Biochemist: The target is an RNA-binding S4 domain-containing protein from Bdellovibrionota, possibly one domain of it: MQDFIPPKPPKSFRIVLELNRSEKRLDAVLLAAIKAQSEDLNLREITRTQYKELFKDGKILIKGQRATPSSSVAKGVTYVDILGFKNK

The starting binder is a nanobody: QVQLVESGGGLVQAGGSLRLSCAASRYDPDLIARAWFRRAPGKEREFVAAISWAVGFTYYADSVKGRFTISRDHAKNTVSLQMNSLRPEDTAVYYCAIGDIVVPNVIPDALDYWGQGTRVTVSA

Where is the site?

Structural biologist: It spans target strand residues including V16, E18, V77 and Y79, helical residues including A33, A36 and R44, and loop residues N20, R21 and Q37 to E39. Numbering is sequential along each chain, without an antibody scheme. All structures and outcomes here are computed predictions, not experimental measurements.

Biochemist: Each trial mutates the best design so far, the template. What does S52T in CDR2 do?

Structural biologist: The starting binder has no reliable pose, so its S52 contacts are unknown. Predicted affinity falls. The variant's pose is also uncertain, leaving no structural explanation.

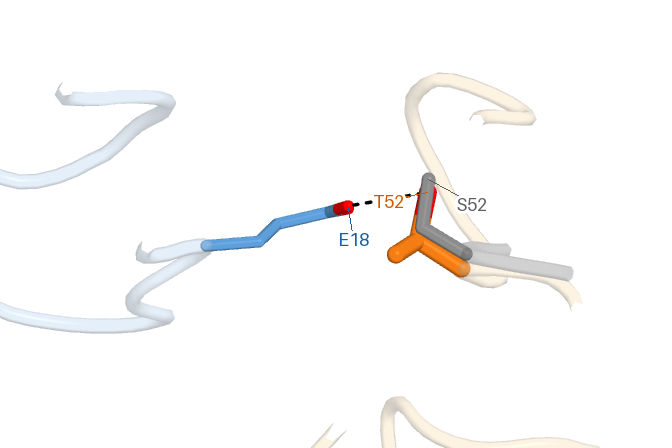
S52T near target E18, with the old side chain gray, the new one orange and target residues blue. Dashes in these pictures mark polar contacts in a single prediction; the description keeps to bonds found in a majority of the models.

Biochemist: What about Y59W in CDR2 with I107V in CDR3?

Structural biologist: Neither original residue has assignable contacts. The pair comes out behind in the prediction. Placement remains unclear, and the two effects cannot be separated.

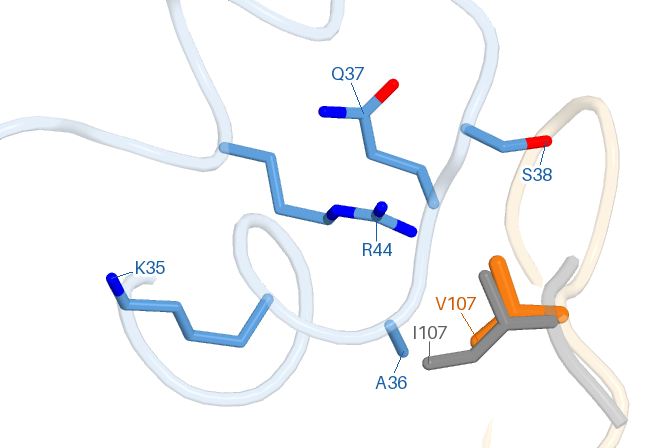
I107V with target K35 to S38 and R44.

Biochemist: And I107L alone?

Structural biologist: The partners of binder I107 are still unknown. The mutation is expected to hurt. Leucine only moves the side chain's branch point, but without a dependable pose the cause stays open.

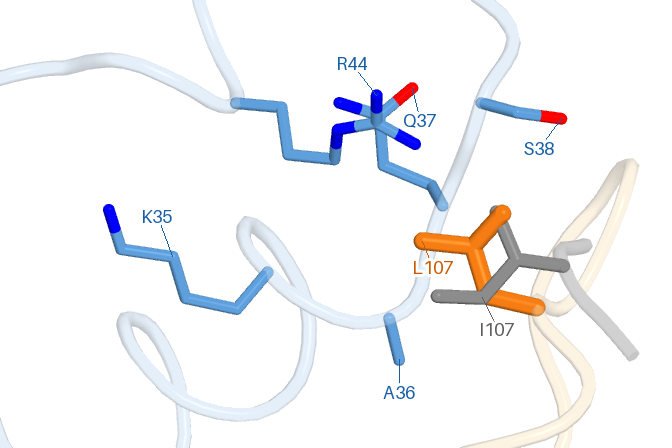
I107L with target K35 to S38 and R44.

Biochemist: How does S52Y fare?

Structural biologist: It puts a large aromatic ring in place of that unplaced serine, and is computed to be unfavorable. No trustworthy pose emerges to explain why. The starting design remains the template.

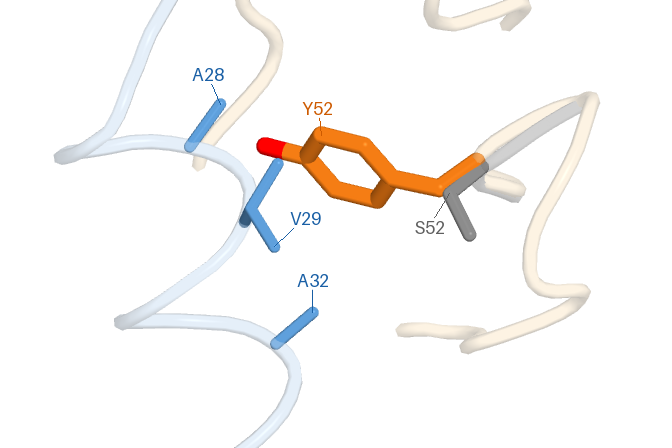
S52Y with target A28, V29 and A32, the old binder laid onto the new pose.

Biochemist: What happens with V55S in CDR2?

Structural biologist: The valine's contacts are likewise undefined. Predicted affinity rises, and this becomes the template. The binder now has a credible pose, with S55 making two hydrogen bonds to target E18, one involving backbone. A hydroxyl probably suits that carboxylate better than valine's methyl groups do.

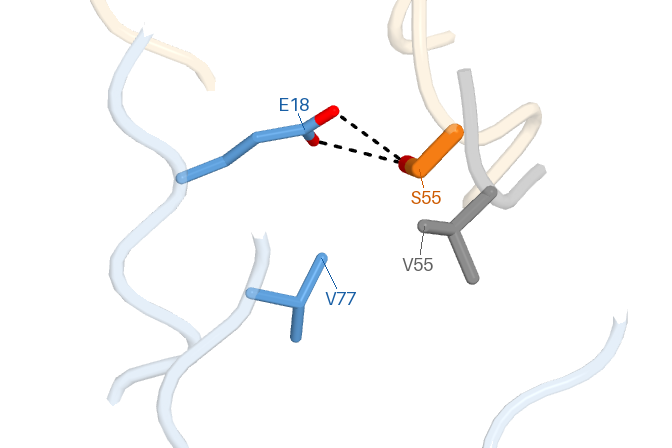
V55S with target E18 and V77.

Biochemist: What does I107G do on that template?

Structural biologist: Binder I107 forms a backbone-to-backbone hydrogen bond with target A36 and rests against A36, S38 and R44. Predicted affinity falls sharply. The pose becomes uncertain again, plausibly because glycine removes the packing side chain and loosens the loop.

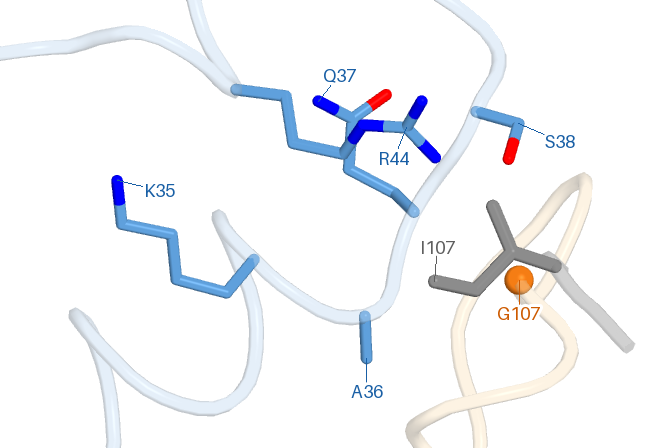
I107G with target K35 to S38 and R44.

Biochemist: And I32H, in CDR1?

Structural biologist: The isoleucine lies against target E18. The variant is inferior by the score. Histidine keeps that contact, but binder D30 loses its salt bridge to target R21, and binder F57 leaves target V77. The cost may therefore be indirect.

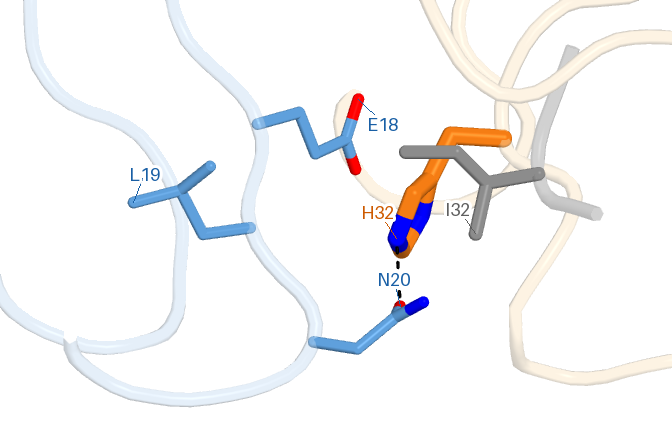
I32H with target E18, L19 and N20.

Biochemist: What about A54N in CDR2?

Structural biologist: The alanine only grazes target E18. This variant comes out far ahead in the prediction and is carried forward. Asparagine lightly touches target E18 and N20. An amide may suit these polar surroundings, but such slight contacts do not explain so large a gain.

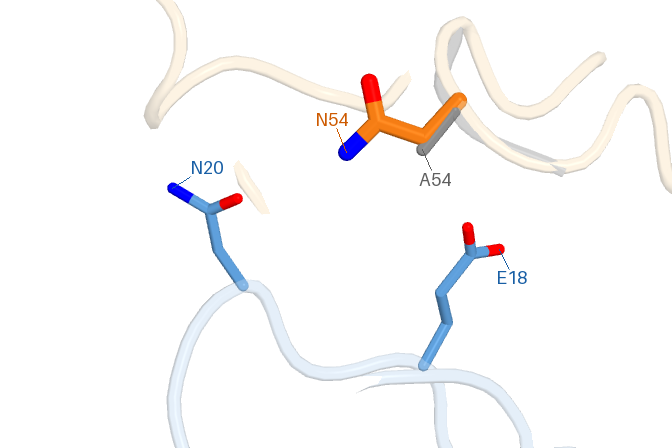
A54N with target E18 and N20.

Biochemist: How does V103I in CDR3 do?

Structural biologist: The valine nestles against target A33, A36 and Q37. The mutation is computed to be strongly unfavorable. Isoleucine keeps only the latter two contacts. Binder I32 gains target N20, but binder F57 loses target V16 and Y79, and binder I101 loses target A36. The extra bulk probably shifts a snug interface.

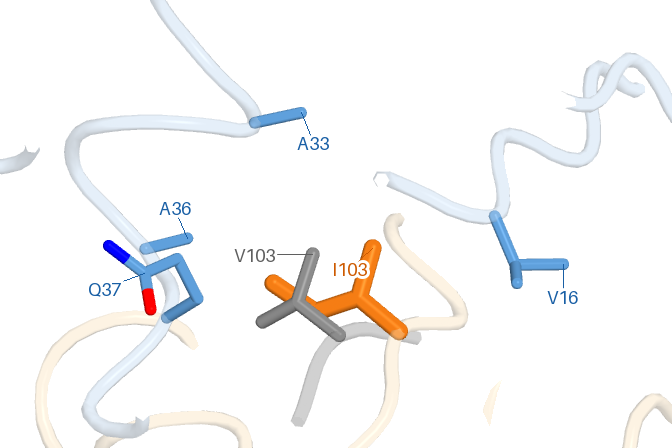
V103I with target V16, A33, A36 and Q37.

Biochemist: And F57I in CDR2 with V102L in CDR3?

Structural biologist: The phenylalanine sits against target V16 and Y79, while the valine brushes V16. The pair is superior by the score, so both enter the template. Binder I57 now meets target V77, and binder L102 skims target V16 and E18, while binder A110 loses its packing against target A36. Aliphatic side chains may fit these strands well, but neither mutation can be credited alone.

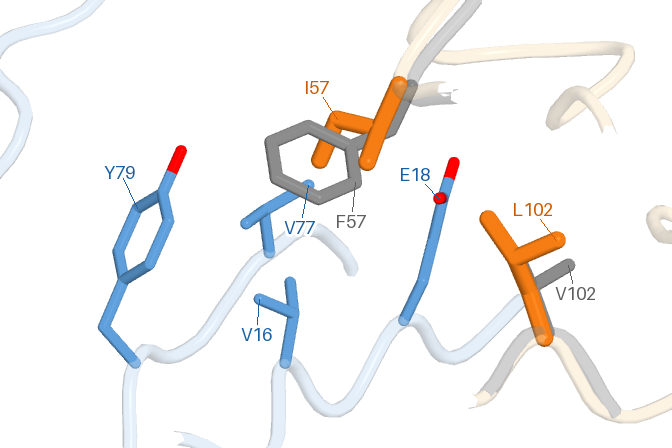
F57I and V102L with target V16, E18, V77 and Y79.

Biochemist: What does Y59H do?

Structural biologist: The tyrosine has just a glancing contact with target V16. Predicted affinity falls steeply. Histidine finds no lasting partner, although binder I101, I107 and A110 gain packing against target A32, S38 and A36, respectively. The contacts do not account for a loss this large.

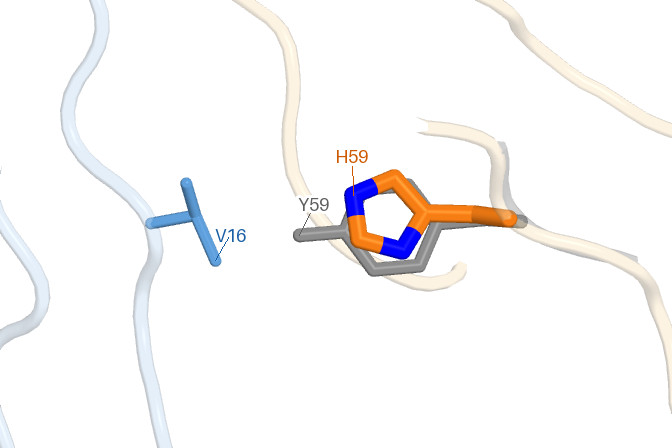
Y59H with target V16.

Biochemist: What about D30I in CDR1?

Structural biologist: The aspartate hydrogen-bonds to target N20 and forms a salt bridge with target R21. The mutation is expected to hurt considerably. Isoleucine scarcely reaches N20 and can replace neither polar interaction, which likely explains the drop.

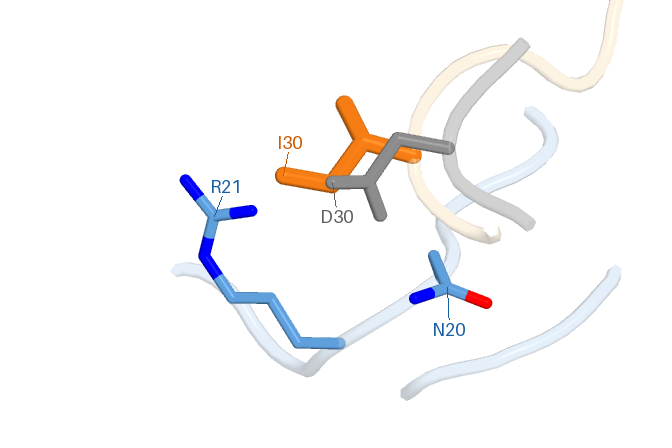
D30I with target N20 and R21.

Biochemist: And I57W together with V103M?

Structural biologist: Binder I57 contacts target V77, and binder V103 contacts target A33, A36 and Q37. The pair comes out far behind in the prediction. The binder can no longer be placed reliably. Both replacements are larger, so crowding is plausible at either position.

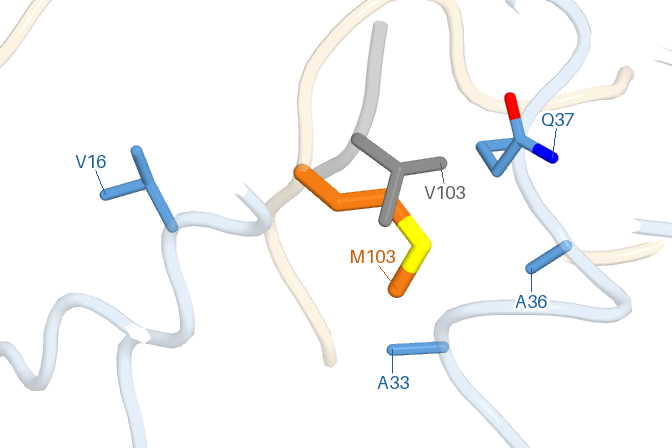
V103M with target V16, A33, A36 and Q37.

Biochemist: How do V106P and A110R, both in CDR3, fare?

Structural biologist: Both original residues lightly touch target A36, and the valine also brushes target Q37. Predicted affinity is essentially unchanged, so the template stays. Proline keeps the light contacts, and arginine presses against A36. Elsewhere, binder I101 loses target A36, binder I107 loses target R44, and binder N105 loses a backbone hydrogen bond to target S38. Gains and losses may cancel.

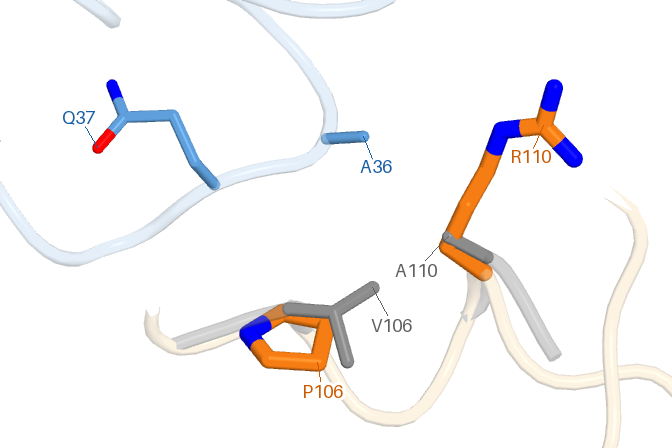
V106P and A110R with target A36 and Q37.

Biochemist: What about D30N with I107T?

Structural biologist: Binder D30 engages target N20 and R21, while binder I107 bonds to the backbone of target A36 and leans on A36 and R44. The combination is computed to be unfavorable. The N20 and A36 interactions survive, but the salt bridge and R44 packing disappear. Either loss could be responsible, even though binder I101 and A110 gain packing against target A32 and A36, respectively.

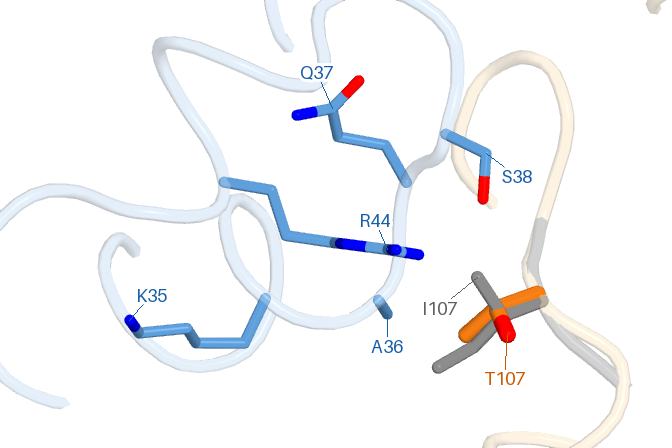
I107T with target K35 to S38 and R44.

Biochemist: And Y59E?

Structural biologist: Again, the tyrosine only grazes target V16. The variant is inferior by the score. Glutamate makes no consistent target contact, and binder D62 now lies near target E39, so repulsion between those acids may contribute.

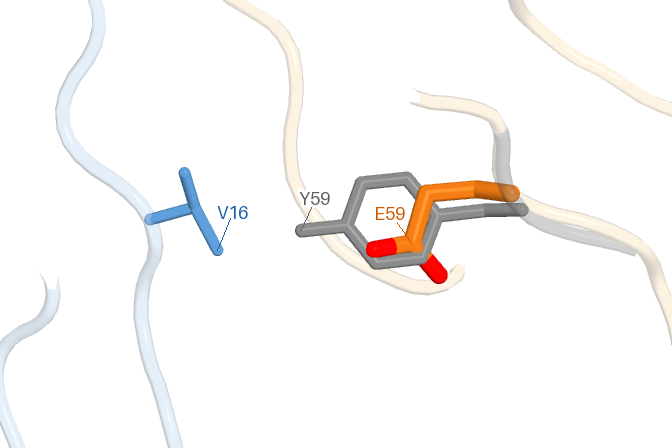
Y59E with target V16.

Biochemist: What does D30L do?

Structural biologist: It replaces the aspartate that pairs with target N20 and R21. Predicted affinity falls a long way. Leucine rests against N20 and has a backbone hydrogen bond to it, but these apparently cannot substitute for charge pairing with R21.

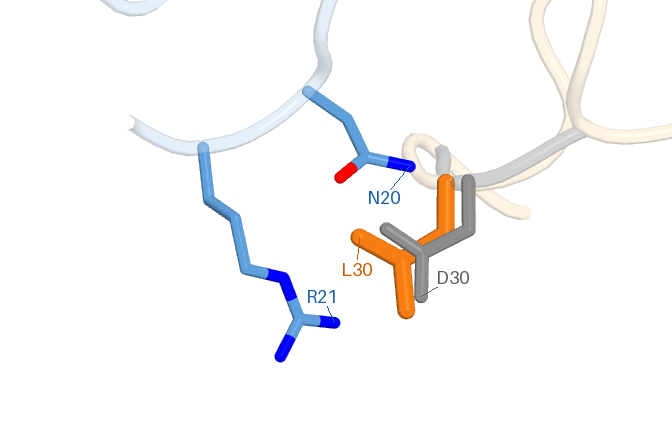
D30L with target N20 and R21.

Biochemist: How about S52N in CDR2 with N105A in CDR3?

Structural biologist: In this template, binder S52 hydrogen-bonds to target E18. Binder N105 lies against target S38 and E39 and hydrogen-bonds to both, including backbone to backbone with S38. The pair is expected to hurt badly. No dependable pose remains, perhaps because two polar anchors are disturbed together, though their shares are unknown.

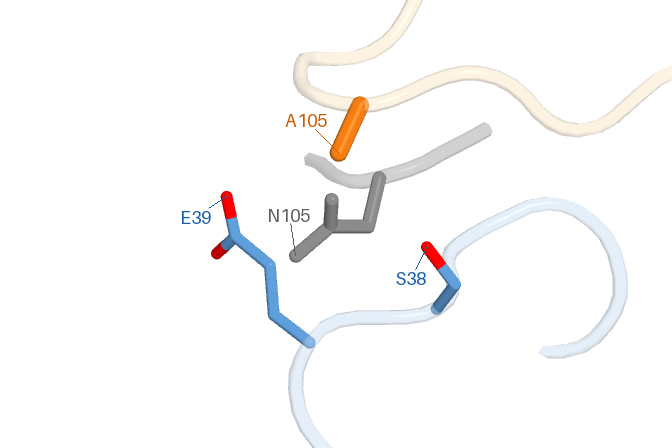
N105A with target S38 and E39.

Biochemist: Which design is best overall?

Structural biologist: The template carrying V55S, A54N, F57I and V102L. It comes out far ahead of the start in the prediction, with a confidently modelled interface.

Its sequence is: QVQLVESGGGLVQAGGSLRLSCAASRYDPDLIARAWFRRAPGKEREFVAAISWNSGITYYADSVKGRFTISRDHAKNTVSLQMNSLRPEDTAVYYCAIGDILVPNVIPDALDYWGQGTRVTVSA

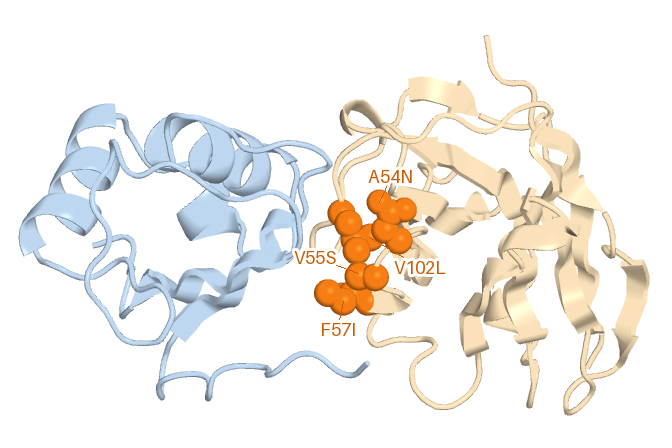
The whole final complex, target pale blue and binder pale orange, with side chains that differ from the start as orange spheres.

Biochemist: So what does this target want from a binder?

Structural biologist: The predictions favor polar partners around target E18, N20 and R21. On the binder, that means serines at 52 and 55 to hydrogen-bond with E18, asparagine at 54, and aspartate at 30 for the salt bridge to R21. Binder I32 adds packing against target E18. Binder I57, which meets target V77, is favored together with L102, and tyrosine is preferred at 59 for reasons the contacts leave unclear.

In CDR3, they favor closely fitted aliphatic side chains, with binder I101, V103 and I107 gathered around target A36. Binder P104 and N105 meet the adjoining target loop, and binder N105 and I107 pair their backbones with target S38 and A36, respectively. The roles of binder 101, 104 and 105 rest on modelled contacts, since no trial isolates them.

The predictions argue against removing the binder's charge at 30, putting histidine at 32, enlarging 52 or 103, and trimming or reshaping I107. Even one added carbon can be costly at this modelled interface.